A minibinder against a WecB/TagA/CpsF family protein

How does a small helical protein take hold of a surface that is mostly oil? That was the problem posed by this site, on a bacterial polymer biosynthesis protein of the WecB/TagA/CpsF family from Pseudomonadota. Its helices displayed aromatic rings and aliphatic side chains, with a few lysines and arginines among them. Such a surface offers few hydrogen bonds to tell a partner where to sit.

The target had this sequence: MEIHEIESTTARHSRSQTSSIWVALETVEIGGHRIVRASRQQLTDAMLTDCKAAKSTMQGNRARLVFDANGHGIALASSDKNYKECIESADIIHADGGFIVTLSRFICKKRILERSATTDLFHDFAKACEENGLSFYLLGGTEDVNRLCSETLARMYPSLRIVGRRNGYFSEEEEPQVVDDINSTSPDVLWIGLGKPKEQAFALRWRNSLNARWAVTCGGCYNYITGHYPRAPKWMQRMNIEWLHRAASNPKHLLWRYLTTSPYALWIIAYYAVRKNRT

The starting minibinder, 91 residues long, had this one: MDDRFEALMEAAARTDDPEERMRLIMLAFDLAKEAMREALRLVRDDDDDDDDDDDDLEEELEHFFDQFEMIFQAPYNKARRDDDDDDDDDD

Backbone model:
Amino acid sequence: MEIHEIESTTARHSRSQTSSIWVALETVEIGGHRIVRASRQQLTDAMLTDCKAAKSTMQGNRARLVFDANGHGIALASSDKNYKECIESADIIHADGGFIVTLSRFICKKRILERSATTDLFHDFAKACEENGLSFYLLGGTEDVNRLCSETLARMYPSLRIVGRRNGYFSEEEEPQVVDDINSTSPDVLWIGLGKPKEQAFALRWRNSLNARWAVTCGGCYNYITGHYPRAPKWMQRMNIEWLHRAASNPKHLLWRYLTTSPYALWIIAYYAVRKNRT
Amino acid sequence: MDDRFEALMEAAARTDDPEERMRLIMLAFDLAKEAMREALRLVRDDDDDDDDDDDDLEEELEHFFDQFEMIFQAPYNKARRDDDDDDDDDD
């Protein structure tokens, strides 16, 4: 019996236990999505613990895939099998849409108590990473929005390590170079703002090659950080109706998307809940 | 599973008239509300013992539907009023 063999087994077990706090996050099923019940603080603590564990061991090519859930995504998963595969492969799905949080009260035995909107989580992670010496990489957006987001974060969080950034305008043939550039910086948190479903597909395609610990999709989040898009009043955010403010504030041609995805999302959520409880 | 919901939404997608599109979407929404009411009843029947709380939760769901429809329709109702104000006219 070799001591080397015992130490190797013990080390793997310890690393698994240390970095498994995010695995223990309780989930509920809403519209075919396994969504964590975690608060913003619980998600932040899970990120910190996992990223710190990686620093004390081997940093690898096993990014945690962290995706947002909202009405648009639930509707999209019903018609796009590639997107549904991404959702099924995610390590964490958080409740970005207030619509989902509200409906969980009616169809889940244990509801989601706190919305974890991606823009809010972005600030939570930025503050936590600043305080703990962890780093960001910002992928996506236009060049101007991406650059301005980086500059805004540097002003708000002067000690936050923003180790790289890249606009989202590249072909699939360019993706290996984009991944190489990300990997050269070894970020703790990679933000992927390419939009649904492209951002989830990118994260899944490269999950085993990305040298980032947490790969978090964020859609158009950089536009809210820079102030290009207004946030809803805080009372609407607390009432989980910010999605309606976004619909009302967008150009008229985008209104169609909000009007159609909400009935689809409600239908799909009800359908899965009915199926689950009739069996 | 209910082909009617999907048919209404497909018809709404093909329609260029904003008023007809909204009507079709709201009909589909009525079907989604009924499915959600059924989902609520099934979740409660599966687990709970005290029926008094069930009436409160049903009432809360109907309140959510009312708020959702009012806010969901607000851009449509504003656009209709704006169009009426732009009508000049005449008889």

Every structure and outcome I describe was predicted by computer, and none came from an experiment. A script chose the mutations, and each mutant was compared with the best design up to that point, which I call the reference. At first the reference was the starting design, which met the target with three helices. All mutations were in the binder.

1. R44F was predicted to be strongly unfavorable for binding the target. R44, in the binder's second helix, had made no steady contact with the target, and with phenylalanine there the binder could no longer be placed reliably. The contacts did not explain this. Perhaps trading a charged side chain for an oily ring disturbed the binder itself, whose long acidic stretch began just afterward. The starting design remained the reference.

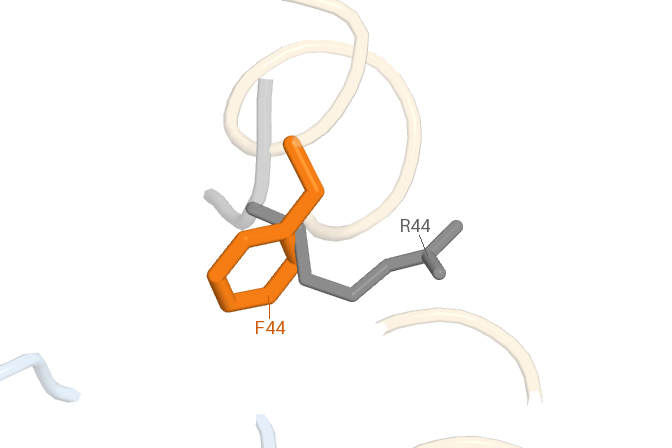
R44F is overlaid on the reference pose, with the old side chain gray and the new one orange; target residues, blue in the close-ups, lay too far away to be drawn here. These views use one predicted model apiece and draw its polar contacts as dashes; the text follows the consensus of the predictions, so the two can differ.

2. When A35K was applied to the binder, predicted binding went down sharply. A35, in the second helix, had rested against the target's W267, whereas the mutant had no dependable binding geometry. An alanine lets a helix lie close to a tryptophan ring, and I would infer that a long, charged lysine could not be accommodated there. The alanine stayed.

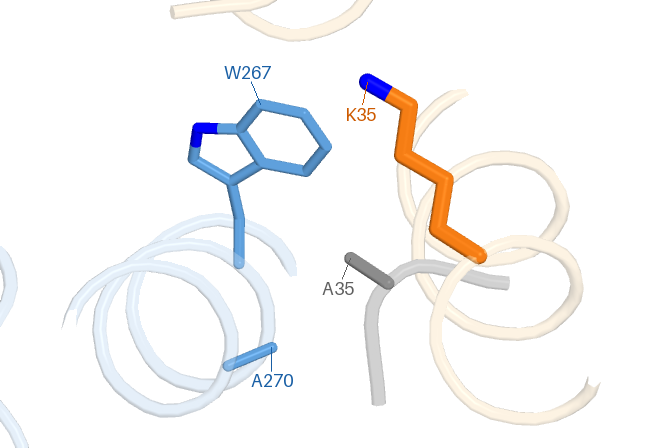
A35K is superimposed on the reference pose beside target residues W267 and A270.

3. A32F was likely a major setback, according to the prediction. A32, also in the second helix, had touched the target's L266 and W267. Phenylalanine kept both and reached A270 as well, but the contacts around it shifted. The binder's M36, A39 and P75 picked up the target's F106, A273 and L244, respectively. Meanwhile the binder's M1 lost the target's Y271, and its F29 and M36 both lost the target's L266. The large ring seems to have made room for itself at the expense of better packing, so the mutation was dropped.

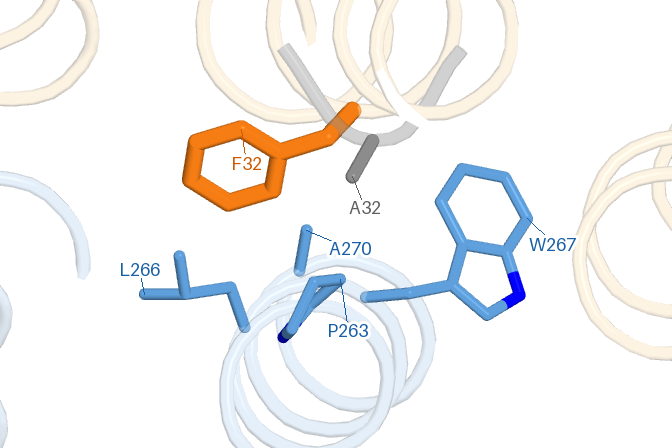
A32F is shown with target residues P263, L266, W267 and A270.

4. For the I71L mutant, the computed strength of binding persisted at about the same level. I71, in the third helix, had leaned on the target's L244, and leucine did likewise. The two side chains are isomers, so this contact apparently cared little about where the branch fell. With no clear gain, the reference kept its isoleucine.

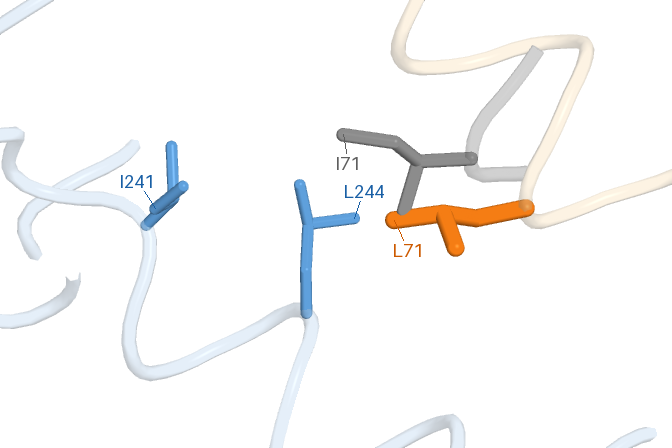
I71L appears alongside target residues I241 and L244.

5. With M1N, predicted affinity was severely compromised. M1, in the loop at the binder's amino terminus, had lain against the target's Y271, and the asparagine mutant gave no trustworthy model of the complex. Methionine's flexible, sulfur-bearing chain sits well on aromatic rings, and a short polar amide may have been a poor substitute. The reference was unchanged.

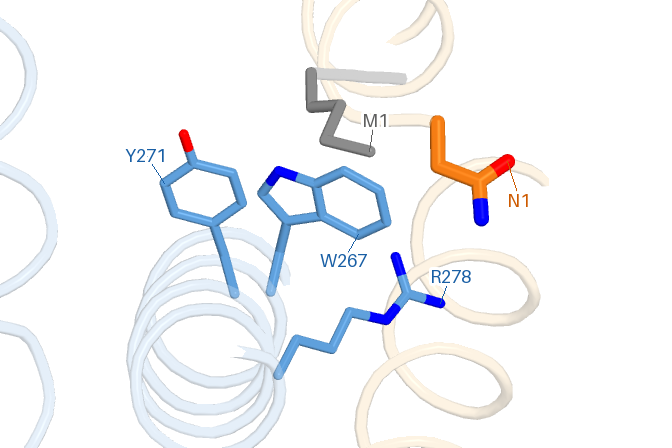
M1N is laid over the reference pose, with target residues W267, Y271 and R278.

6. A39R came out of the calculation as highly unfavorable for binding. A39, in the second helix, had only grazed the target's I107, A270, A273 and V274. With arginine, the binder's position became uncertain. Notice that all those neighbors were nonpolar: the alanine probably faced a tight, greasy space with neither room for arginine nor a partner for its charge. This mutant was set aside.

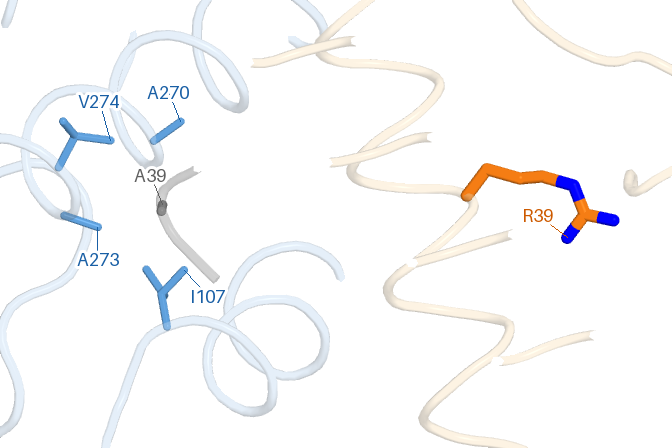
A39R is placed on the reference pose among target residues I107, A270, A273 and V274.

7. When M1F was introduced, modelled binding fell steeply. In place of the arrangement that set the binder's M1 against the target's Y271, there was no reliable pose to inspect. Phenylalanine is hydrophobic, so polarity alone could not account for both this result and the asparagine one. Methionine's shape or flexibility may have mattered, although one terminal contact hardly explained losses so large. M1 was retained.

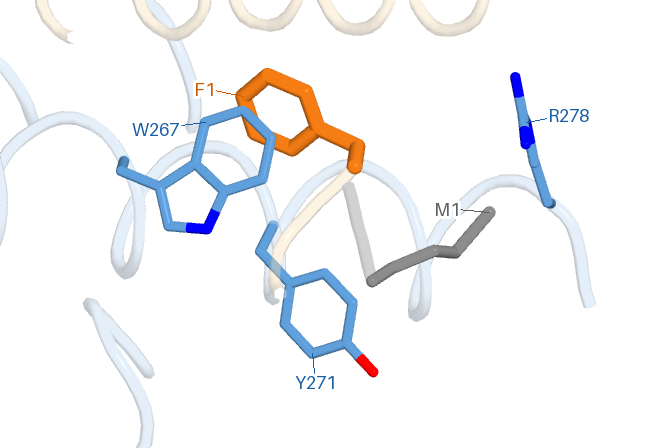
M1F is overlaid on the reference pose near target residues W267, Y271 and R278.

8. P75A was likely an improvement in predicted binding. P75, in the third helix, had pressed against the target's L255, while alanine only brushed it, so the contacts did not account for the gain. A plausible reason lay in the backbone. Proline lacks the amide hydrogen that a helix uses for hydrogen bonding, whereas alanine is an excellent helix former. The P75A mutant became the reference, and the mutation was carried forward.

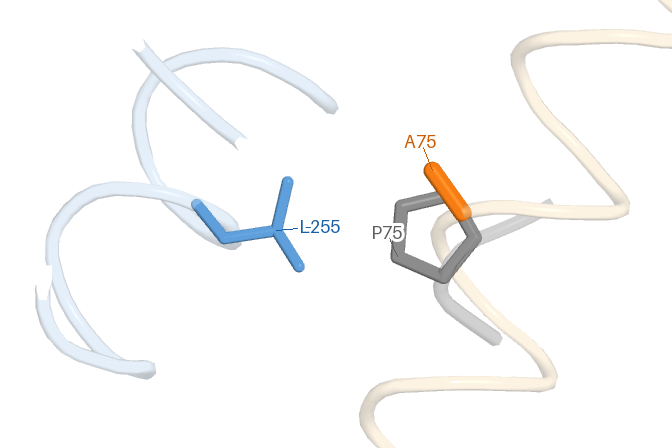
P75A is shown next to target residue L255.

9. For the F5D mutant, the expected strength of binding shrank drastically. F5, in the first helix, had nestled against the target's P263, Y264 and W267, and aspartate kept only W267. A phenyl ring suits a cluster of proline and aromatic rings. A small carboxylate presumably left much of that cluster uncovered, and would also be costly to pull out of water. The P75A design remained the reference.

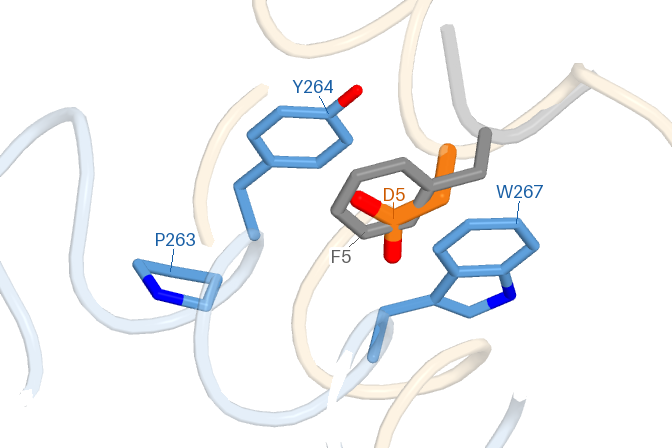
F5D is drawn with target residues P263, Y264 and W267.

10. With R21K, predicted affinity was essentially unaltered. R21, in the second helix, had lain against the target's W256. Lysine preserved that contact, and the binder's P18 now met the same tryptophan. Arginine and lysine both offer a ring a hydrocarbon stem and a positive tip, which may be why either served. The mutation was not carried forward.

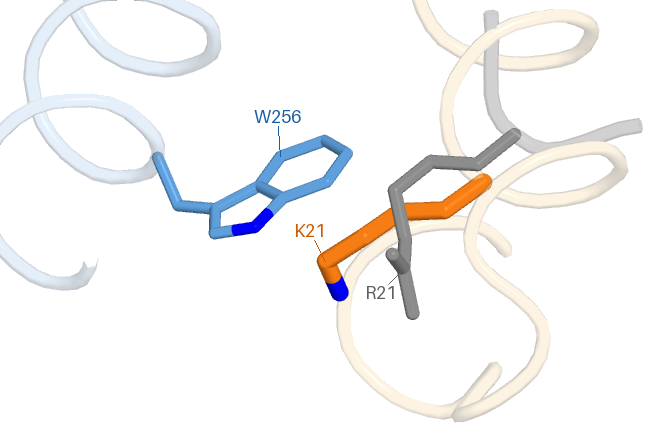
R21K appears beside target residue W256.

11. V43M had no appreciable effect on computed binding to the target. V43, in the second helix, had contacted the target's I107, and the longer methionine reached both I107 and F106. There was evidently room for a larger nonpolar side chain, but the extra contact bought nothing, perhaps because the binder's L40, L57 and L61 already covered that ring. The reference kept its valine.

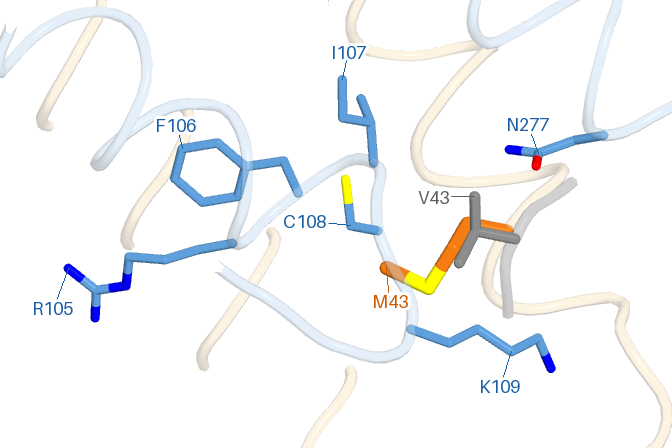
V43M is shown with nearby target residues, including F106, I107 and K109.

12. When F64Q was made in the binder, predicted binding dropped a long way. F64, in the third helix, had covered the target's F99, T102 and L103, and the mutant could not be positioned with any confidence. Glutamine's amide needs hydrogen bonds, and this largely hydrophobic patch probably offered too few to make up for the missing ring. The phenylalanine stayed.

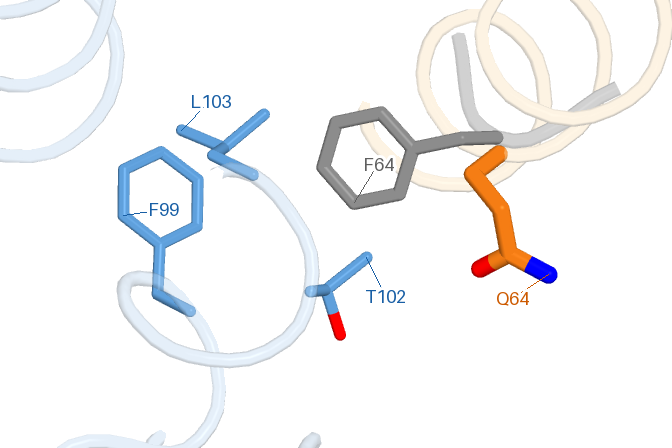
F64Q is superimposed on the reference pose with target residues F99, T102 and L103.

13. E60I was likely a severe setback for modelled binding. E60, in the third helix, had formed a salt bridge with the target's R105 while resting against its F106. The mutant yielded no convincing arrangement of the two proteins. Isoleucine could in principle touch a ring, but it could not pair with arginine, so I suspect the charge pair helped fix the helix's position on an otherwise slippery surface. The reference kept E60.

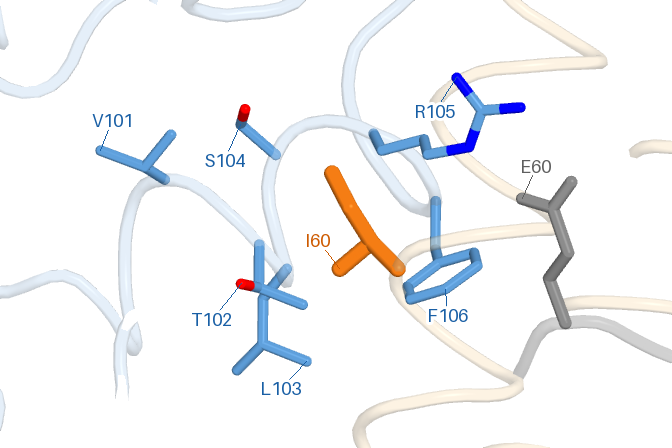
E60I is laid over the reference pose, with target residues V101 through F106, including R105.

14. For the F68M mutant, the predicted strength of binding grew. F68, in the third helix, had touched the target's F99, W243 and S262. Methionine kept F99 and S262 but gave up W243. Relative to the reference, the binder's F65 also gained a contact with the target's L266, and its F72 gained one with the target's S262. A slimmer, more flexible side chain, still hydrophobic, may have let those neighboring rings settle closer. This mutant became the reference.

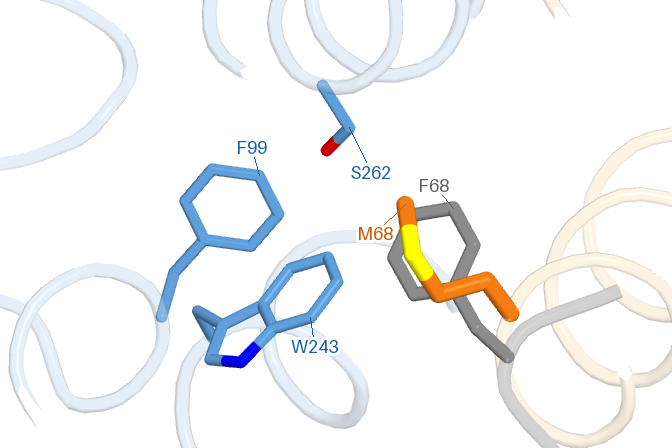
F68M is shown among target residues F99, W243 and S262.

The best design overall was therefore P75A/F68M. It was predicted to bind far better than the starting design, and its interface was modelled with confidence.

Its sequence was: MDDRFEALMEAAARTDDPEERMRLIMLAFDLAKEAMREALRLVRDDDDDDDDDDDDLEEELEHFFDQMEMIFQAAYNKARRDDDDDDDDDD

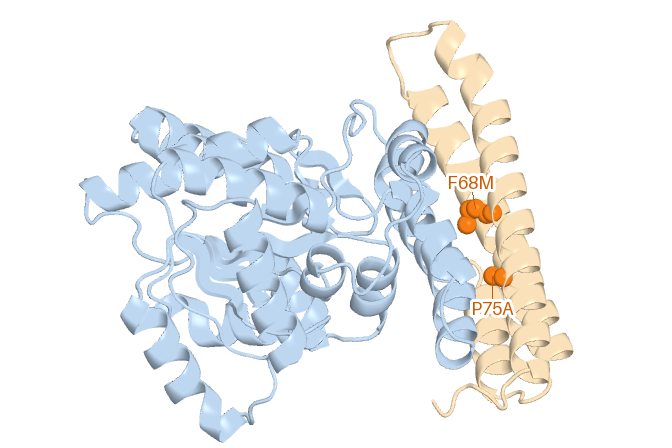
The whole final complex is shown with the target pale blue, the binder pale orange, and the side chains changed by P75A/F68M as orange spheres.

So what did this target want from a binder? The predictions favored a broad hydrophobic face with each side chain sized to its place. That meant aromatic rings at binder position 5, against the target's P263, Y264 and W267, and at position 64, against its F99, T102 and L103. It meant glutamate at 60, paired with the target's R105, and methionine at 1, on the target's Y271. The binder's I25, M36 and F72 also packed extensively in the final model, though no mutant tested them.

In the binder's third helix, the predictions preferred flexible methionine to phenylalanine at 68, and helix-friendly alanine to proline at 75. They tolerated conservative swaps at 21, 43 and 71 without rewarding them. They argued against bulky or charged replacements for the alanines at 32, 35 and 39, against polar side chains at 5 and 64, and against giving up the charges at 60 and 44, even though the latter had no steady partner on the target. On this oily site, they favored a close fit over simply adding more oil.